# Nanobody edits at a histidine site on a thioredoxin family protein

A histidine lying between a pair of cysteines, at the start of a helix, marks this site on a thioredoxin family protein from unclassified Pseudomonadota. The binder was a nanobody. All structures and affinities here were computed, with no experimental measurement behind them.

Target sequence: MSFSYSMPTVTLILYTRKDCHLCEDMHYQLQELQRDYRFEIDLRDVDAHPDWTSAYSDKVPLLLAGSDEICRYFLDLEALKEHVLS

Starting nanobody: QVQLQESGGGLVQAGGSLRLSCAASGSISSILSTGWYRQAPGKQRELLASIFNNGTTRYADSVKDRFTISRDNAKNTVYLQINSLKPEDTAVYYCNSATKTRSGGMEYYWGQGTQVTVSS

Backbone model:
Amino acid sequence: MSFSYSMPTVTLILYTRKDCHLCEDMHYQLQELQRDYRFEIDLRDVDAHPDWTSAYSDKVPLLLAGSDEICRYFLDLEALKEHVLS
Amino acid sequence: QVQLQESGGGLVQAGGSLRLSCAASGSISSILSTGWYRQAPGKQRELLASIFNNGTTRYADSVKDRFTISRDNAKNTVYLQINSLKPEDTAVYYCNSATKTRSGGMEYYWGQGTQVTVSS
Repeated sequence: MSFSYSMPTVTLILYTRKDCHLCEDMHYQLQELQRDYRFEIDLRDVDAHPDWTSAYSDKVPLLLAGSDEICRYFLDLEALKEHVLS
Repeated sequence: QVQLQESGGGLVQAGGSLRLSCAASGSISSILSTGWYRQAPGKQRELLASIFNNGTTRYADSVKDRFTISRDNAKNTVYLQINSLKPEDTAVYYCNSATKTRSGGMEYYWGQGTQVTVSS
């Protein structure tokens, strides 16, 4: 409550895979957007952990804010703004 | 189902150029983007360029001054123009499509590859 006017830097999770040009494209766009929006990127290889593979292998690139899905496959700028501006 | 066939590789002198082709057949309306990759002996496969169905292109920094990706929708073919070739560009070149499934997911289809060999 005492910090109602400050916004901590949000960390977005990006699940990716090797040999995934959609993943490379989304990561690139996020890096460009970091110039205009304040967030960190937690880049994860979906194949590095069996739990991630089981949950997300058919959904990469997948962008999350906590438990909320922002988008998958293609960046949704309006959805991203809702999570980094709120 | 999507099938991809690369062509246009070969032996070329350093400083030369080639135009690689990736011809698509089958369920081509489901393709959302095509990427060109290469793999040199003993190295991991690397993404070079992508073209999306809206016409947007992306390039790896290592090649963006020398390589150009383009598409001919009438021929269902994606091209990679590779210029100012160096011996380090010697590799098998692959195209890959990202294709929408009926369930709303994504599948990736590979071609067989085309060899590019650059002599000094």

Numbering runs sequentially along each chain, not by an antibody scheme. The target's helical residues at the site were His21, Leu22, Glu24, Asp25, Tyr28 and Gln29, while loops supplied Asp19, Cys20, Asp58, Val60, Tyr73 and Phe74. Each mutant was made from, and compared with, the baseline: the best design up to that point.

## 1. Phe52→Arg and Arg58→Gln

With Phe52→Arg and Arg58→Gln in CDR2, predicted affinity increased. Phe52 had lain against the target's Leu22, Asp25 and Phe74; arginine kept only Phe74. Gln58 gave up a salt bridge to the target's Asp25 but still packed against it and Tyr28, and hydrogen-bonded to the Asp25 backbone and Gln29. A neutral amide may suit this helix face, though neither edit was isolated. The mutant became the baseline.

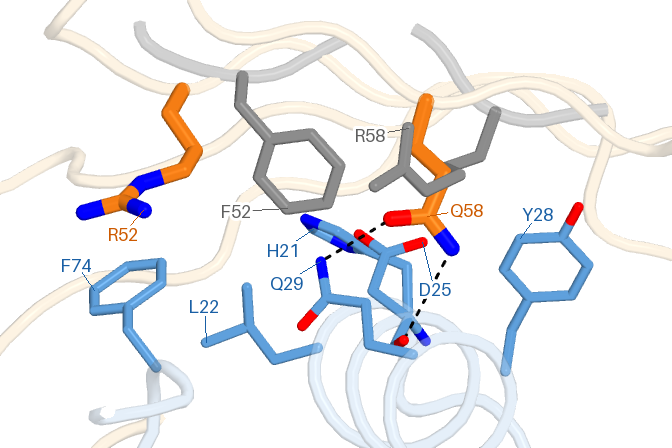
Arg58→Gln and Phe52→Arg near target Asp25, Tyr28, Gln29 and Phe74, with old side chains gray, new ones orange and target residues blue. Throughout, dashed lines are the polar contacts of just the one model drawn; the description keeps to bonds found in a majority of the models.

## 2. Ser50→Thr

Ser50→Thr in CDR2 left predicted affinity essentially unchanged. Threonine preserved the hydrogen bond to the target's Asp25 and added packing against it and His21, while the binder's Met106 lost a backbone hydrogen bond to the target's Asp58. The extra methyl group apparently fitted without net benefit, and serine stayed.

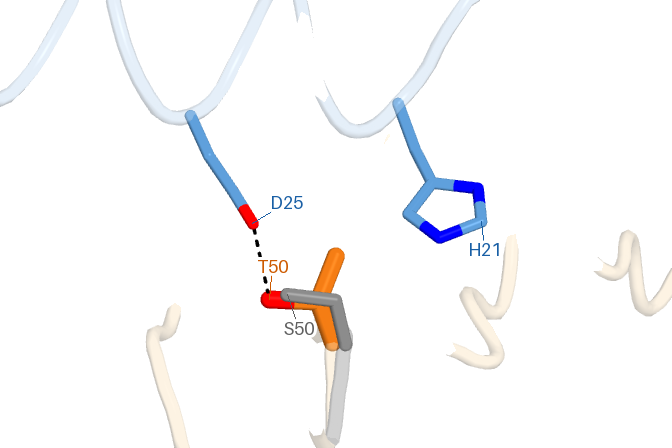
Ser50→Thr beside target His21 and Asp25.

## 3. Tyr108→Phe

Tyr108→Phe in CDR3 decreased predicted affinity sharply. The tyrosine had rested on the target's Cys20 and Leu22, and the mutant could not be docked reliably. That packing did not explain why removing a hydroxyl cost so much.

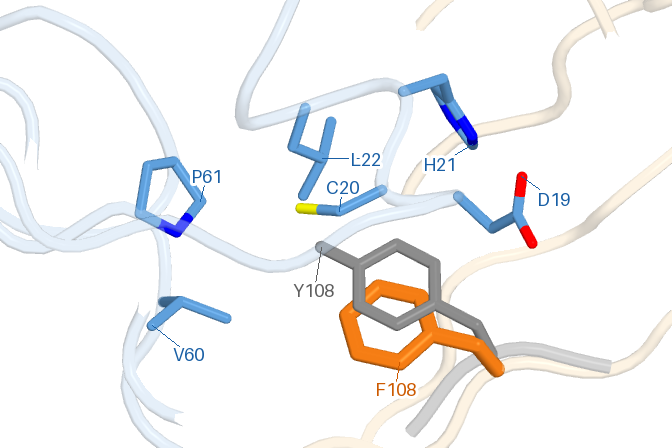
Tyr108→Phe, overlaid on the baseline pose, near target Cys20, His21 and Leu22.

## 4. Gln58→Val and Ala98→Ile

Gln58→Val in CDR2 and Ala98→Ile in CDR3 brought a large decrease in predicted affinity. No dependable complex emerged. Valine could not reproduce glutamine's side-chain hydrogen bonding along the target helix, and isoleucine added bulk where alanine met the target's Leu22. Either could have been responsible.

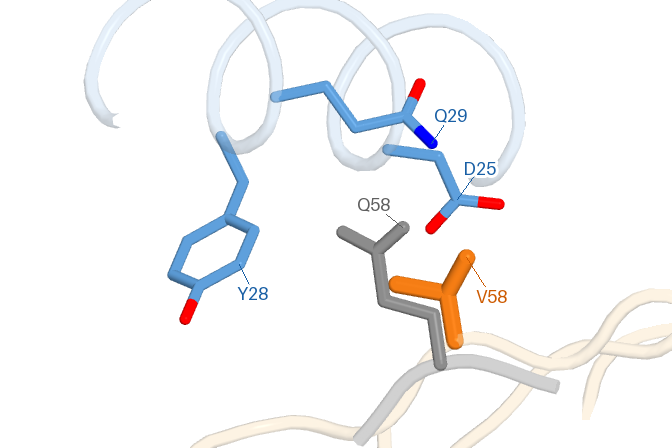
Gln58→Val beside target Asp25, Tyr28 and Gln29.

## 5. Thr34→Glu and Ser97→Phe

After Thr34→Glu in CDR1 and Ser97→Phe in CDR3, predicted affinity decreased steeply. Both original residues had only grazed the target's His21, and the mutant's placement was uncertain. Larger side chains may have crowded the histidine or disturbed the nanobody's own packing.

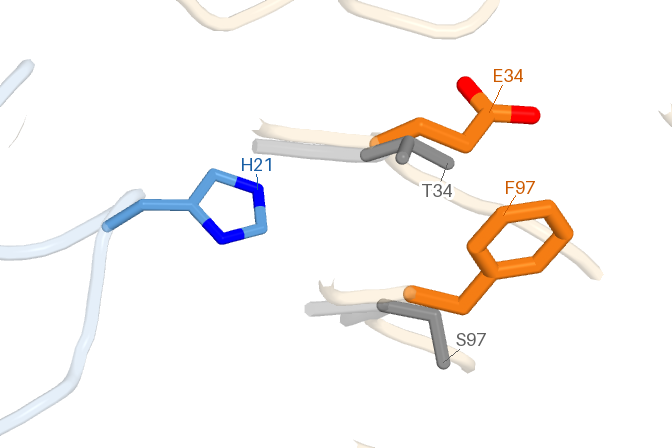
Thr34→Glu and Ser97→Phe, overlaid on the baseline pose, near target His21.

## 6. Arg52→Ile and Gln58→Arg

Pairing Arg52→Ile with Gln58→Arg in CDR2 decreased predicted affinity. Isoleucine still met the target's Phe74. Arg58 recovered the salt bridge to Asp25 but lost the hydrogen bonds to that residue's backbone and to Gln29, and the binder's Tyr37 lost its bond to the target's Glu24. The salt bridge was apparently not enough to offset the other changes.

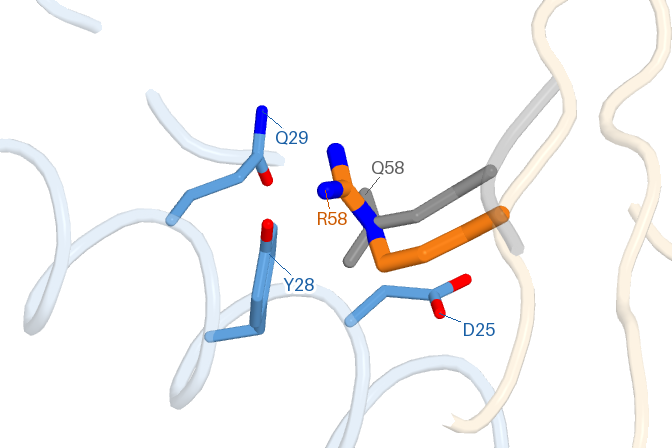
Gln58→Arg beside target Asp25, Tyr28 and Gln29.

## 7. Ser33→Gln and Met106→Asn

Ser33→Gln in CDR1 with Met106→Asn in CDR3 produced a large decrease in predicted affinity. Ser33 had hydrogen-bonded to the target's His21, while Met106 had packed on Leu22 and Tyr73 and bonded backbone to backbone with the target's Asp58. The mutant had no credible pose. Glutamine may have been too long, or asparagine too polar for a hydrophobic patch.

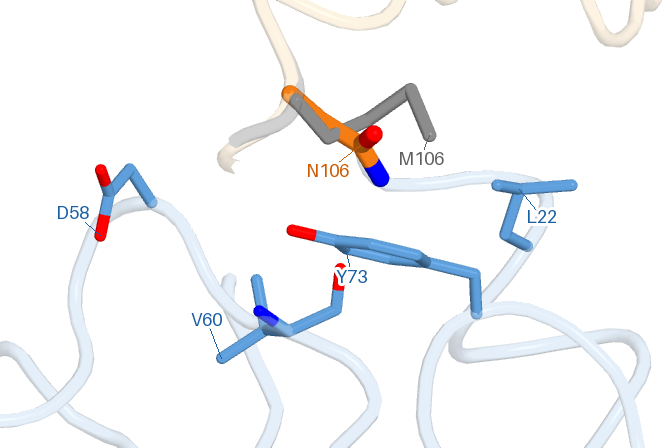
Met106→Asn, overlaid on the baseline pose, near target Leu22, Asp58, Val60 and Tyr73.

## 8. Arg52→Lys and Tyr108→Asn

Predicted affinity decreased greatly with Arg52→Lys in CDR2 and Tyr108→Asn in CDR3. Lysine kept the charge but lacked the flat guanidinium group, which can stack on rings such as the target's Phe74. Asparagine removed the ring that had covered the target's Cys20 and Leu22. Neither loss could be singled out, and no reliable pose was found.

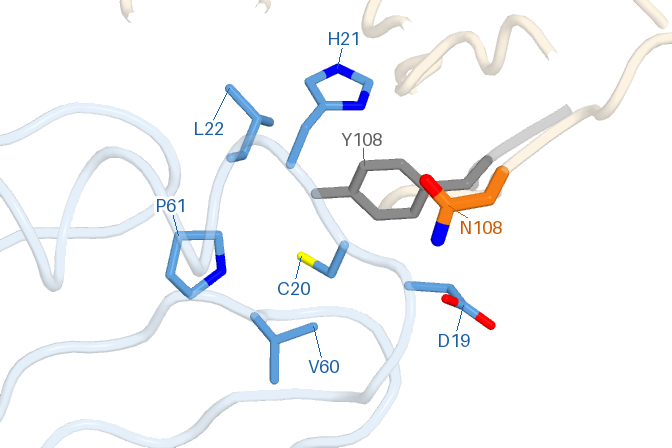
Tyr108→Asn near target Cys20, His21 and Leu22.

## 9. Ala98→Val

Ala98→Val alone in CDR3 decreased predicted affinity sharply. Alanine had sat against the target's Leu22, and with valine the complex could not be modelled with confidence. The space probably held little more than a methyl group, which would also fit the isoleucine result in mutant 4.

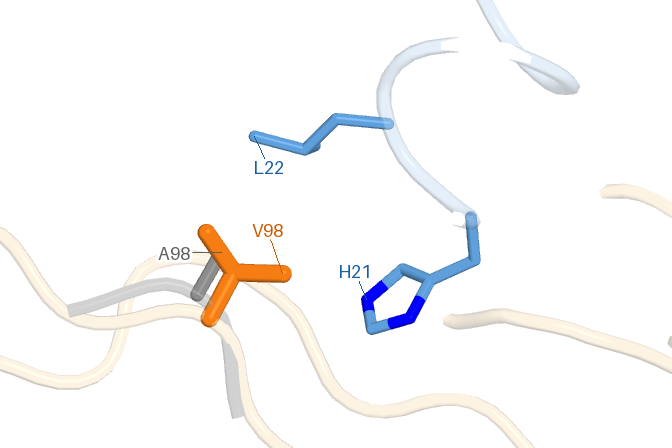
Ala98→Val beside target His21 and Leu22.

## 10. Gly35→Pro and Ala98→Ile

Combining Gly35→Pro in CDR1 with Ala98→Ile in CDR3 gave a steep decrease in predicted affinity. Docking was inconclusive. Isoleucine may have crowded the target's Leu22, while proline, replacing a glycine that only brushed the target's His21, could have strained the binder's backbone.

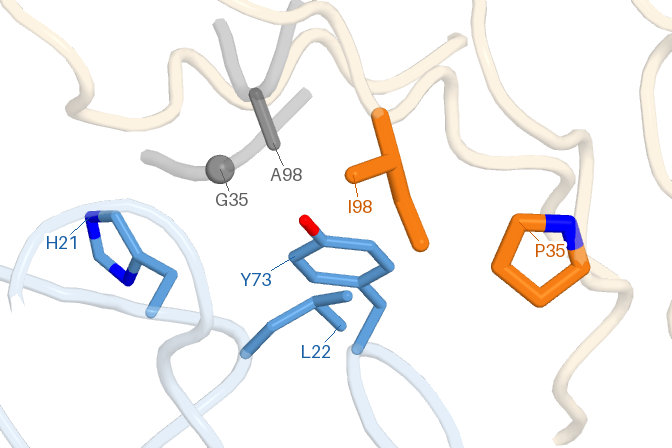
Ala98→Ile and Gly35→Pro near target His21, Leu22 and Tyr73.

## 11. Tyr108→Ile

For Tyr108→Ile in CDR3, the decrease in predicted affinity was large. No trustworthy pose replaced the one with tyrosine against the target's Cys20 and Leu22. Hydrophobicity alone seemed insufficient, and since phenylalanine had also fared poorly on this baseline, losing the ring could not be the whole explanation.

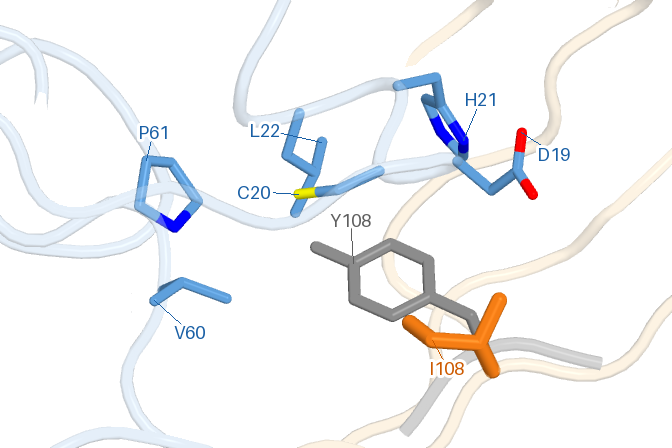
Tyr108→Ile, overlaid on the baseline pose, near target Cys20, His21 and Leu22.

## 12. Arg52→Leu

Arg52→Leu in CDR2 greatly decreased predicted affinity. Arginine had packed on the target's Phe74, whereas the leucine mutant had no well-defined placement. Phenylalanine and isoleucine had both reached Phe74 in other designs, so the contacts did not explain a loss this severe.

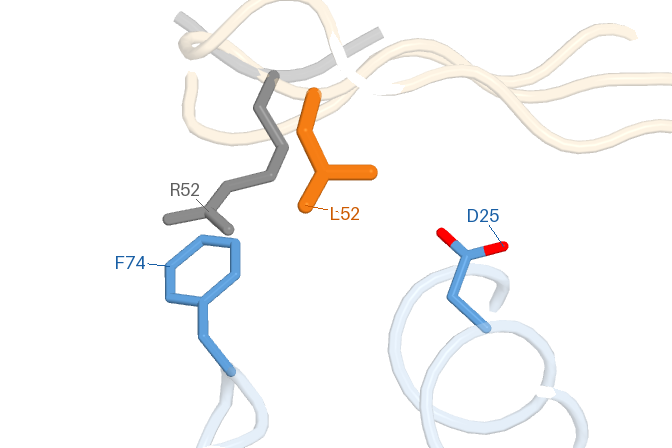
Arg52→Leu near target Asp25 and Phe74.

## 13. Asn96→Asp

Asn96→Asp in CDR3 increased predicted affinity. Aspartate retained the hydrogen bond to the target's His21 and also packed against it. A carboxylate is a strong acceptor for an imidazole NH, especially if the histidine is protonated, which plausibly explained the gain. The binder's Tyr108 added a hydrogen bond to the target's Leu22 backbone, while the Tyr37 bond to target Glu24 and the Met106 bond to target Asp58 disappeared. This mutant became the baseline.

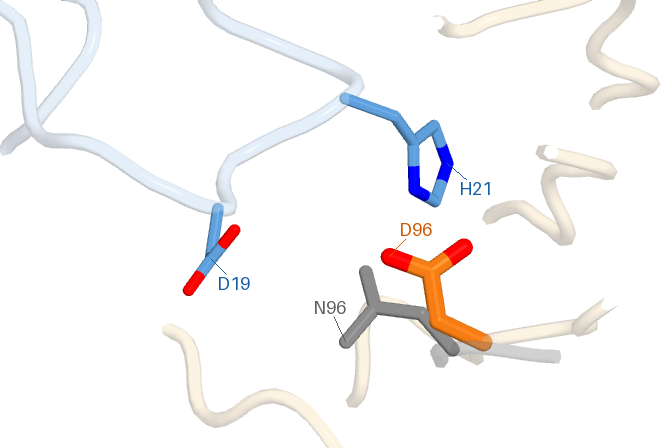
Asn96→Asp beside target Asp19 and His21.

## 14. Lys100→Leu and Tyr108→Phe

Predicted affinity increased with Lys100→Leu and Tyr108→Phe in CDR3. Lysine had made no lasting target contact, and leucine only skimmed the target's Tyr73. Phe108 lost the hydrogen bond to the Leu22 backbone but still covered Cys20, His21 and Leu22. Elsewhere, the binder's Met106 regained its backbone bond to target Asp58, Ser33 reached target Phe74, and Gln58 left target Tyr28.

Tyr108→Phe had been costly in mutant 3, so its effect seemed to depend on Asp96, Leu100 or both. The two edits were carried forward together.

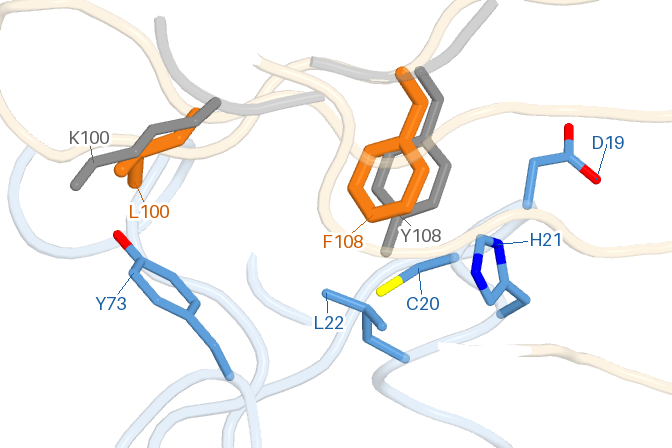
Tyr108→Phe and Lys100→Leu near target Cys20, His21, Leu22 and Tyr73.

## 15. Gln58→Arg and Asp96→Asn

Gln58→Arg in CDR2 and Asp96→Asn in CDR3 decreased predicted affinity by a wide margin. Arginine traded hydrogen bonds with the target's Asp25 and Gln29 for a salt bridge to Asp25. It also packed on Tyr28, which lost contact with the binder's Asp61. Asn96 still hydrogen-bonded to the target's His21 but no longer packed against it. Either edit might have driven the loss.

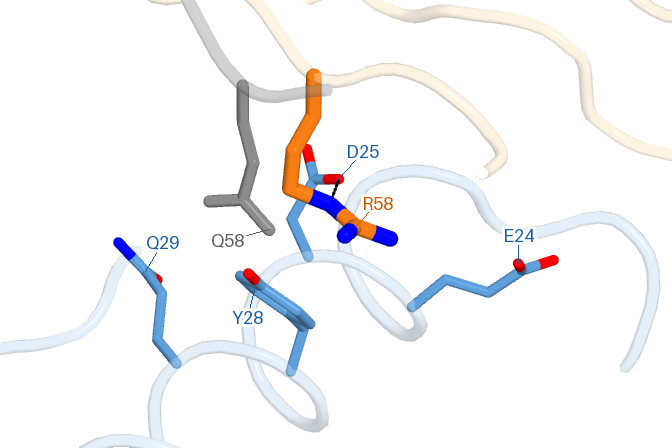
Gln58→Arg beside target Asp25, Tyr28 and Gln29.

## 16. Arg52→Leu and Gly105→Pro

A large decrease in predicted affinity followed Arg52→Leu in CDR2 and Gly105→Pro in CDR3. The binding pose was unresolved. Leucine, facing the target's Phe74, had already been costly alone, so little could be learned about replacing a glycine that lightly touched the target's Asp58 and Tyr73.

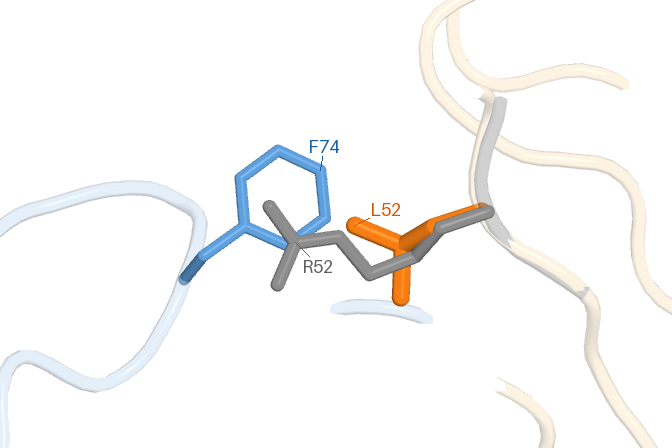
Arg52→Leu, overlaid on the baseline pose, near target Phe74.

## 17. Asp96→Asn

Asp96→Asn by itself in CDR3 decreased predicted affinity sharply. Asparagine kept a hydrogen bond to the target's His21 but lost the packing, and a regained bond from the binder's Tyr37 to the target's Glu24 did not compensate. This suggested that the charge mattered, and that this edit could have accounted for mutant 15.

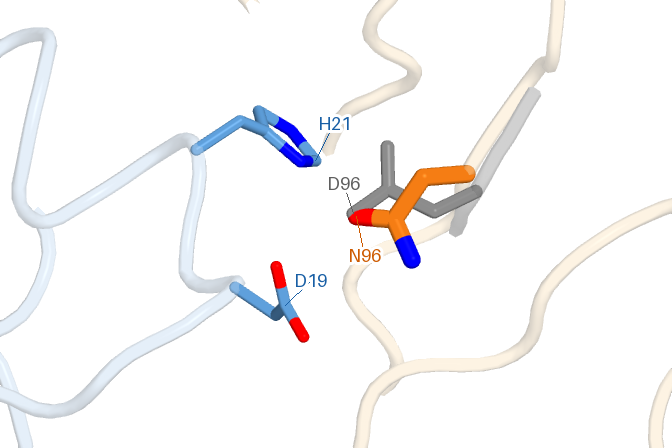
Asp96→Asn beside target Asp19 and His21.

## 18. Ser50→Gly and Phe108→Tyr

With Ser50→Gly in CDR2 and Phe108→Tyr in CDR3, predicted affinity decreased greatly. The mutant could not be placed convincingly. Glycine removed the hydroxyl that bonded to the target's Asp25. Tyrosine had covered the target's Cys20, His21 and Leu22 in mutant 13, making glycine the likelier cause, though this was not tested separately.

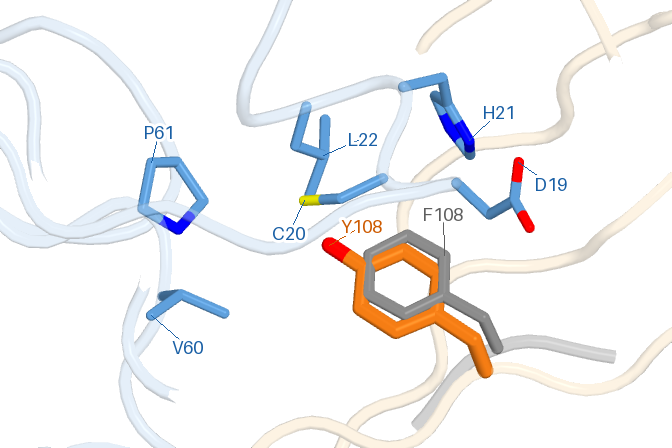
Phe108→Tyr near target Cys20, His21 and Leu22.

## 19. Leu32→Phe and Arg52→Leu

Leu32→Phe in CDR1 together with Arg52→Leu in CDR2 decreased predicted affinity steeply. Both original side chains had leaned on the target's Phe74, and no firm pose remained. Given leucine's earlier result at position 52, the effect of Phe32 stayed unknown.

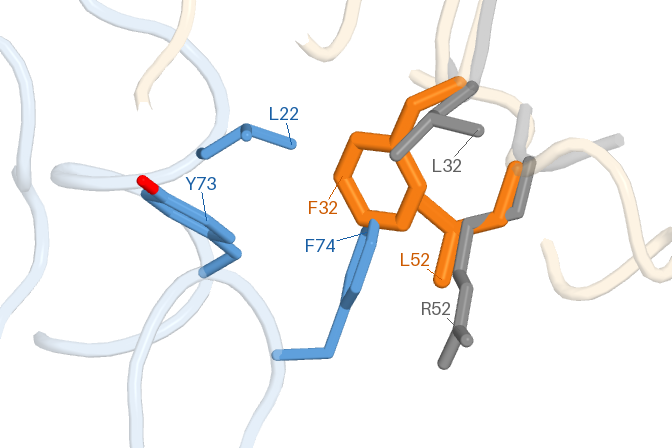
Leu32→Phe and Arg52→Leu, overlaid on the baseline pose, near target Leu22, Tyr73 and Phe74.

## What the predictions favor

Mutant 14 was the best design, carrying Phe52→Arg, Arg58→Gln, Asn96→Asp, Lys100→Leu and Tyr108→Phe. Its interface was modelled with confidence, and its predicted affinity had increased greatly over the start.

Final nanobody: QVQLQESGGGLVQAGGSLRLSCAASGSISSILSTGWYRQAPGKQRELLASIRNNGTTQYADSVKDRFTISRDNAKNTVYLQINSLKPEDTAVYYCDSATLTRSGGMEFYWGQGTQVTVSS

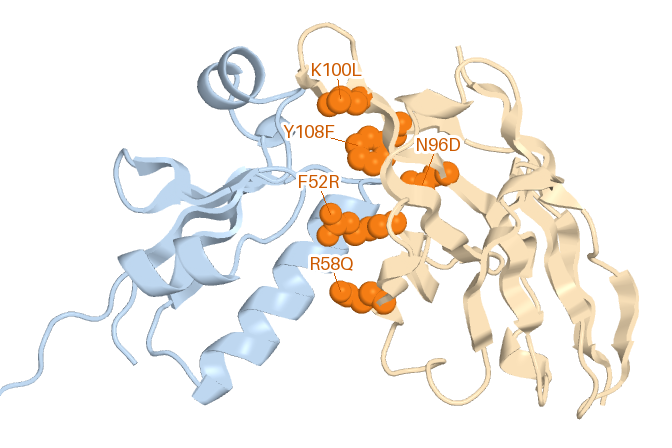
The final complex, with the target pale blue, the binder pale orange and side chains that differ from the start as orange spheres.

The predictions favored surrounding the target's His21 with hydrogen-bonding partners: the binder's Ser33, Tyr37 and, best supported, an aspartate at 96. Around the target's Leu22 they favored a small Ala98, a hydrophobic Met106 and an aromatic residue at 108, with phenylalanine succeeding only alongside Asp96 and Leu100.

The target's Asp25 and Gln29 suited neutral polar partners, namely serine or threonine at binder position 50 and glutamine at 58, although glutamine was never tested in isolation. The target's Phe74 was covered by the binder's Leu32 and Arg52. Framework Arg45 and Trp110 met the target's Asp19, and framework Asp61 met its Tyr28, but none of these was varied.

The clearest things to avoid, by prediction, were branched bulk at binder position 98, leucine at 52, isoleucine at 108, and a neutral amide in place of the carboxylate at 96.